Q: A phenylalanine sits next to an arginine on a strand of the target, a MuT/NUDIX protein, in a site formed mainly by strands and a neighbouring helix. The binder is a helical minibinder of 86 residues.

Target sequence: MLKIRKRRRSTAIIETPRGILVVAGRRGLYVLPGGGTNKGESITQAIVRELKEETGLIVTGARFLFEHAGHVQRAYSGIYFKDYHTVYLIKASGIARPLNEVKYINYYSPDSEIKLSRTTKEIIDRFYEFKRTII

Starting binder: QDTEEEAEEYREEAEELLQEVLKLVAEAAELGSAHASFFENMLKEFLKDAEDGSLTPREQYQTLKAIVDIMKDFLEEEAKKARRQQ

What kind of evidence is there for each replacement?

A: All structures and changes in binding here come from computation, not experiment. Each step is compared with the reference, the best design up to that point. The starting binder has no reliably predicted position on the target.

Q: The first step is D73L, in the binder's third helix. What happens?

A: Binding is predicted to improve greatly, and this becomes the reference. The binder now takes a defined position, with L73 resting against V48 in the target's helix. Aspartate is costly to strip of water and offers a valine little, so a hydrophobic side chain probably suits this spot much better.

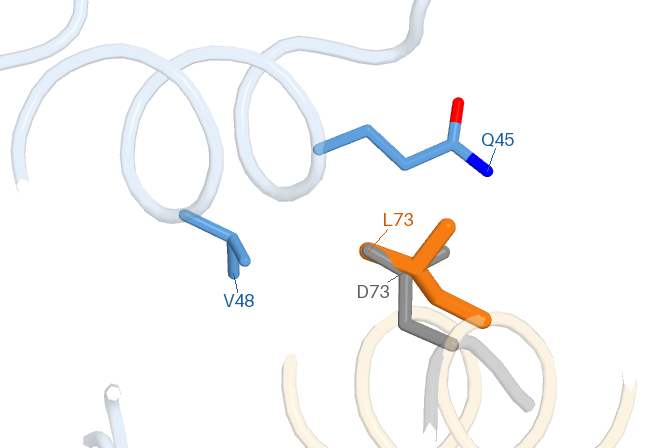
D73L is shown near target Q45 and V48, with the old side chain gray, the new one orange and target residues blue, as in all the close-ups. Throughout, dashed lines are the polar contacts of just the one model drawn; only those that persist from model to model count as bonds in the text.

Q: What about T63R, in the same helix?

A: It is predicted to impair binding severely and is dropped. Binder T63 lies against target R63 and hydrogen-bonds to the backbone of target F64. With arginine there, the complex has no dependable arrangement. A long, positive side chain plausibly crowds this spot and repels the target's own arginine.

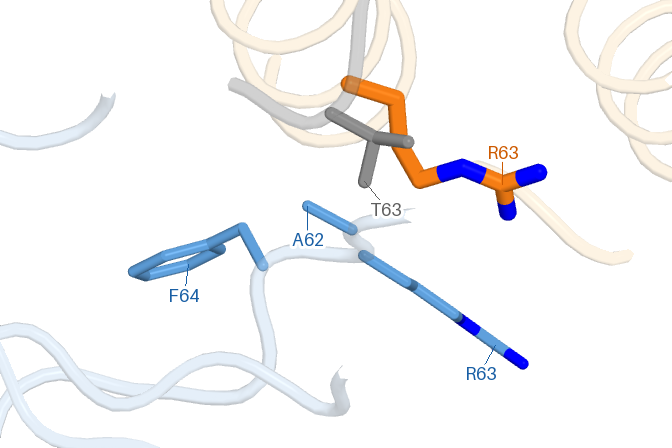
T63R is shown with target A62, R63 and F64.

Q: And Q62H, one position earlier?

A: Predicted binding is about the same, so the reference stands. Glutamine and histidine both lean on target F64, and the polar ring brings no evident advantage.

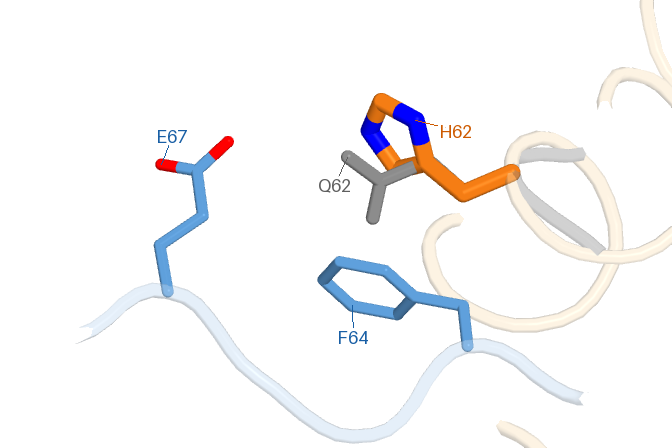
Q62H is shown with target F64 and E67.

Q: How does Q62M compare?

A: This one is predicted to improve binding and is carried forward. Methionine touches F64 just as glutamine does, so the partner alone does not explain the gain. Its flexible, nonpolar side chain may simply suit an aromatic ring better than glutamine or histidine can.

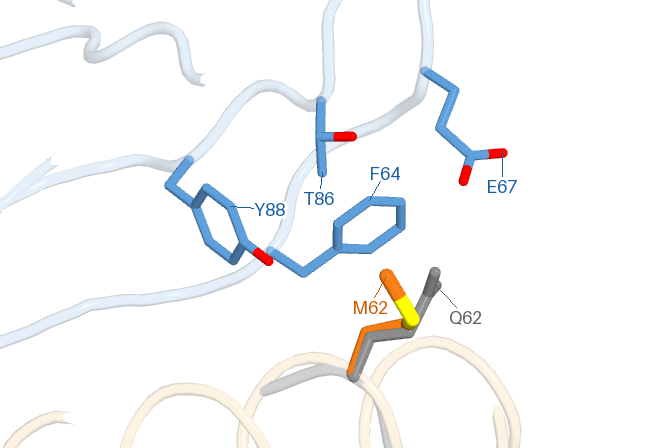
Q62M is shown with target F64, E67, T86 and Y88.

Q: In the binder's second helix, what does E45Q do?

A: It leaves predicted binding essentially unchanged and is not kept. Binder E45 forms a salt bridge with target K91, whereas the neutral glutamine only grazes that lysine. The bridge seems to contribute little, as is common when charges are also well served by water.

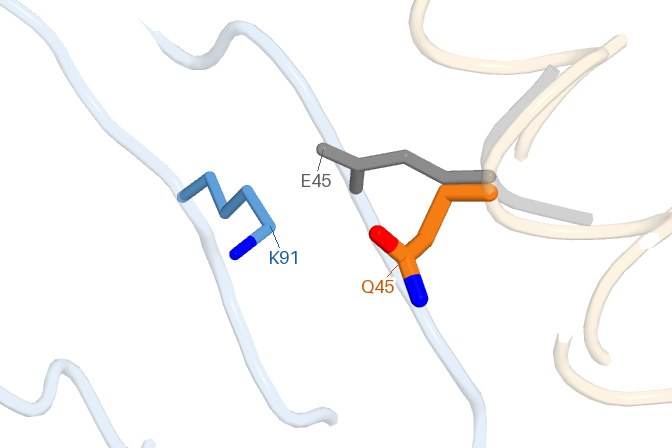
Binder E45Q is shown with target K91.

Q: Next come E59M and A66Y together, both in the third helix. What is the result?

A: The pair is predicted to impair binding sharply, and neither is retained. In the reference, binder E59 contacts target F64, and binder A66 nestles against target T44 and Y88. The variant has no reliable placement. Tyrosine may be too large for the alanine's space, though the two replacements cannot be judged separately.

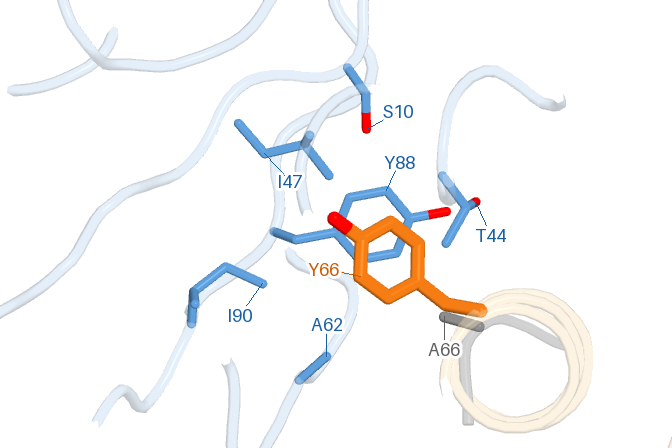
A66Y is shown with target S10, T44, I47, A62, Y88 and I90.

Q: What about L55A, in the loop before the third helix, with E59Q?

A: No real change in binding is predicted, and the reference stays. Binder Q59 keeps the contact with F64. Alanine gives up the leucine's contact with target R63, and the backbone of binder S54 loses its hydrogen bond to that arginine. Those loop contacts appear dispensable, at least in this combination.

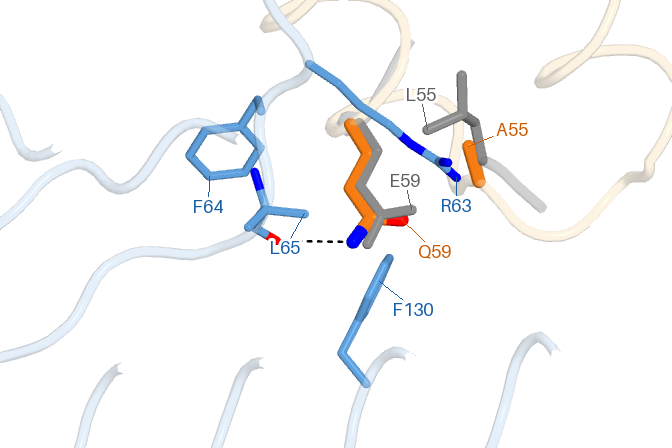
E59Q and L55A are shown with target R63, F64, L65 and F130.

Q: And M62E combined with A66Y?

A: This step is predicted to impair binding heavily and is discarded. Binder M62 lies on F64 and A66 on T44 and Y88, but once both are replaced, the binder has no convincing position. Tyrosine at 66 is common to both pairs that lose their placement, which makes crowding a reasonable suspicion. It is never tested alone, however, and a charge beside F64 could also hurt.

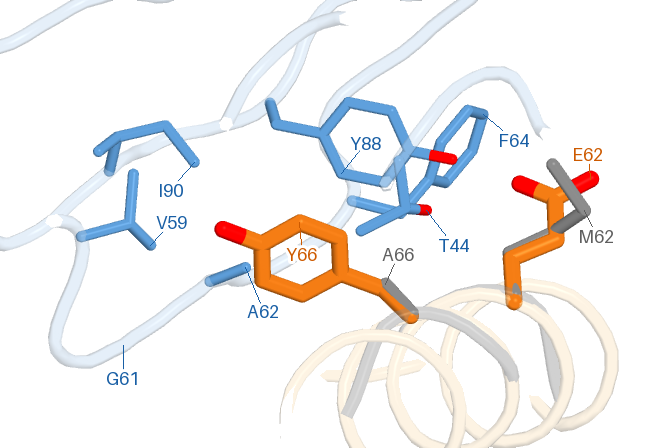
A66Y and M62E are shown on the earlier design's pose, with target T44, V59, G61, A62, F64, Y88 and I90.

Q: How does the binder fare with E45L and, in the third helix, F74A?

A: Predicted binding holds steady, and the pair is not adopted. Leucine trades the salt bridge with target K91 for packing against it, which lysine's hydrocarbon stretch allows. Alanine loses the contact that binder F74 makes with target I58. Either both changes matter little or their effects offset each other.

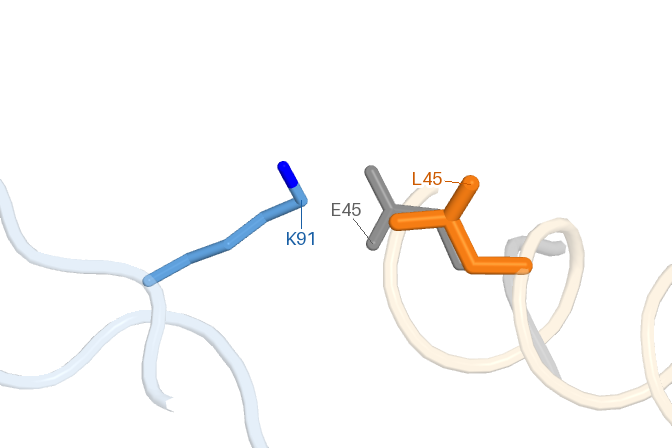
Binder E45L is shown with target K91.

Q: What does R58Y do near the start of the third helix?

A: It makes little difference to predicted binding, so arginine stays. Binder R58 forms a salt bridge with target E67. Tyrosine hydrogen-bonds to that glutamate instead and also touches F64, while binder F74 picks up target V59. The new contacts may only make up for the lost charge pairing.

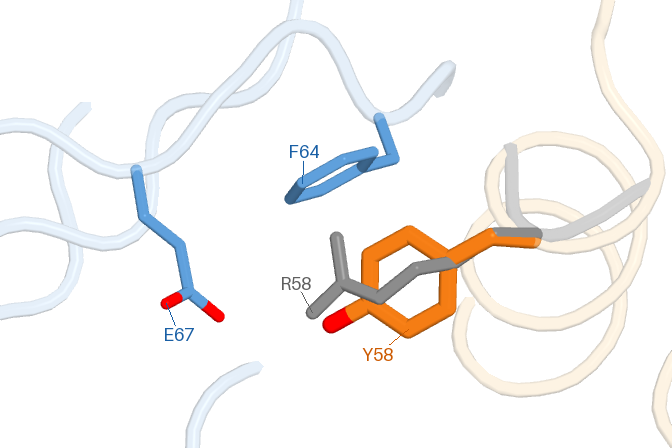
R58Y is shown with target F64 and E67.

Q: What happens with E45D and L55M together?

A: They are predicted to improve binding, and both enter the reference. The shorter aspartate keeps the salt bridge with target K91, and methionine lies against target R63 as leucine did. Binder S54 gains a contact with target I134. A subtle change in fit is possible, but the contacts offer no clear explanation, and neither replacement can take the credit alone.

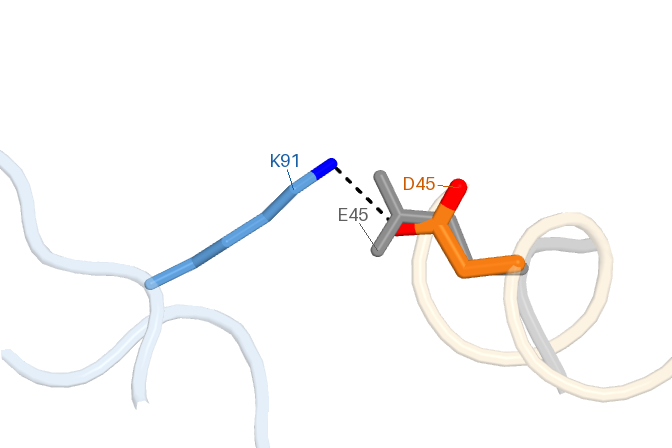
Binder E45D is shown with target K91.

Q: What about A66G, which removes a methyl group from the third helix?

A: Glycine is predicted to improve binding and is carried forward. Where alanine packs against target T44 and Y88, glycine makes a backbone hydrogen bond to T44. The backbone of binder M62 gains a hydrogen bond to Y88. Binder D69 leaves T44, touches target S42 and gains a backbone hydrogen bond with target Q45, while binder F74 loses I58.

Glycine usually destabilizes a helix, but here the missing methyl may let the helix settle closer to the target. A tight space would also fit the predicted losses in both pairs containing A66Y.

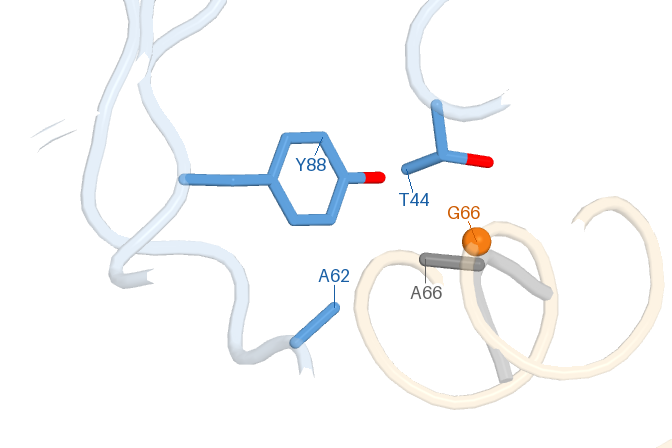
A66G is shown with target T44, A62 and Y88.

Q: Over in the binder's first helix, what does A14S do?

A: Binding is predicted to stay much the same, and serine is not kept. Neither residue makes lasting contact with the target, so the added hydroxyl has no partner there.

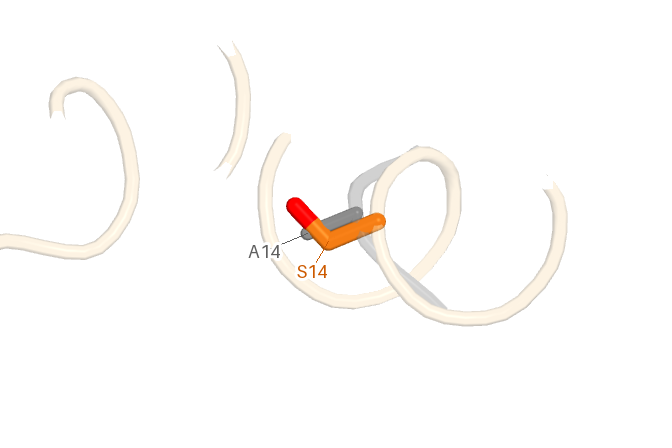
A14S is shown with no target residue close enough to draw.

Q: And E76R, toward the end of the third helix?

A: The charge reversal has no appreciable effect on predicted binding, so the reference is unchanged. Glutamate has no consistent target contact, and arginine only brushes target Q45. This position is probably too peripheral for its charge to matter.

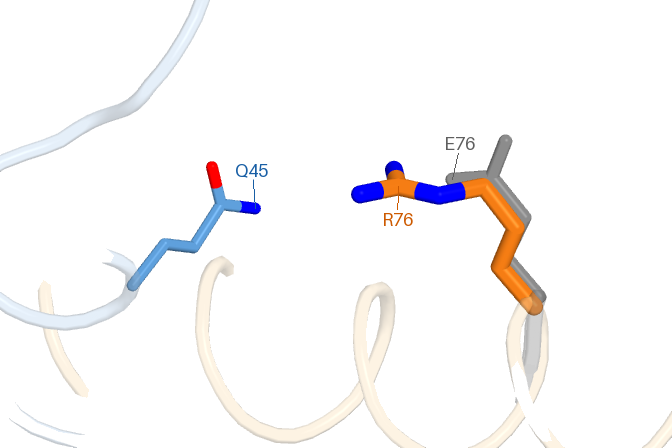
E76R is shown with target Q45.

Q: What if E76R is paired with F38I, in the second helix?

A: Predicted binding is again level, and the pair is set aside. Isoleucine rests on target T60 as phenylalanine does, and binder R76 still just skims target Q45.

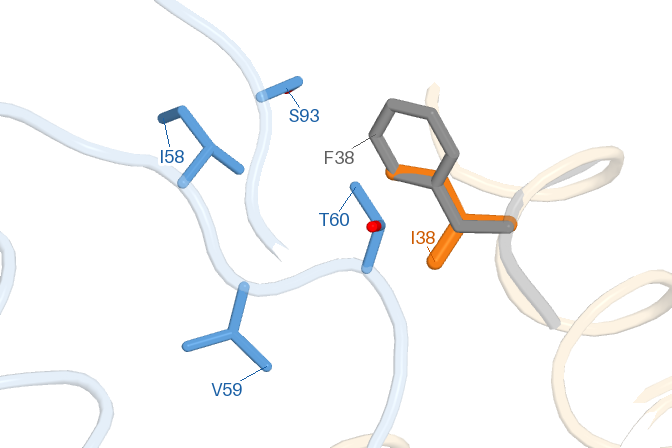
F38I, from the paired step, is shown with target I58, V59, T60 and S93.

Q: And F38I by itself?

A: It too is predicted to leave binding about where it is, so phenylalanine remains. Both side chains reach T60, suggesting that this contact does not require an aromatic ring. With each replacement neutral alone, there is no sign that the previous pair hides opposing effects.

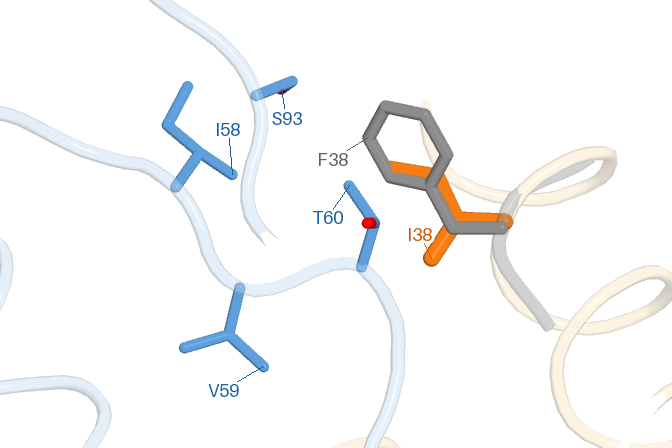
F38I alone is shown with target I58, V59, T60 and S93.

Q: What about G32K, in the loop between the binder's first two helices?

A: No meaningful shift in binding is predicted, and glycine stays. Neither residue engages the target in any sustained way, so the added charge has no evident partner.

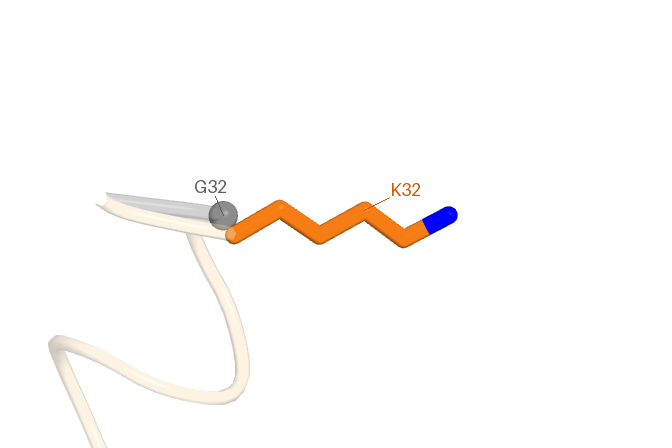
G32K is shown with no target residue close enough to draw.

Q: Which design comes out best overall?

A: The one carrying D73L, Q62M, E45D, L55M and A66G. Its binding is predicted to improve greatly over the start, and its interface is modelled with confidence.

Final binder: QDTEEEAEEYREEAEELLQEVLKLVAEAAELGSAHASFFENMLKDFLKDAEDGSMTPREQYMTLKGIVDIMKLFLEEEAKKARRQQ

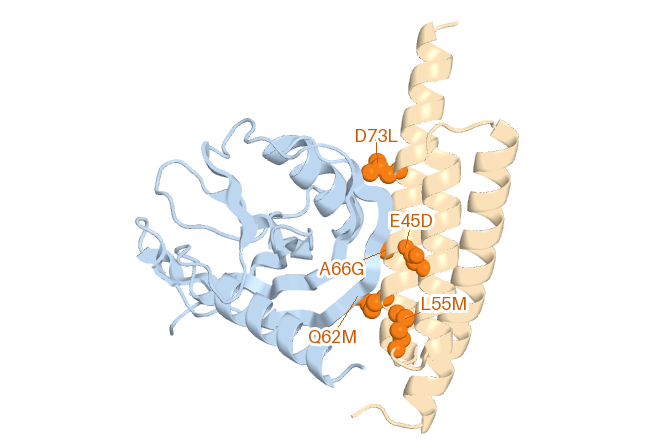
The whole final complex is shown with the target pale blue, the binder pale orange and the side chains that differ from the start as orange spheres.

Q: What does this target want from a binder?

A: The predictions favor an interface carried mainly by the binder's third helix. They favor leucine over aspartate at binder position 73, joining I70 and F74 in a hydrophobic patch on target V48. Against target F64, they prefer methionine at 62 to glutamine or histidine. At 63 they favor keeping threonine, which hydrogen-bonds to the target's backbone, and at 66 they favor glycine, next to target T44.

Around that core, binder F38 and M42 cover target T60, and binder D45, D49 and R58 pair with target K91, R63 and E67, respectively. D45 and M55 are favored as a pair, although the salt bridges from 45 and 58 can each be replaced with little predicted cost. The replacements at 14, 32 and 76 offer no evident gain.

The predictions argue against a negative charge at binder position 73, arginine at 63 and, less certainly, a bulky side chain at 66 or a charge at 62.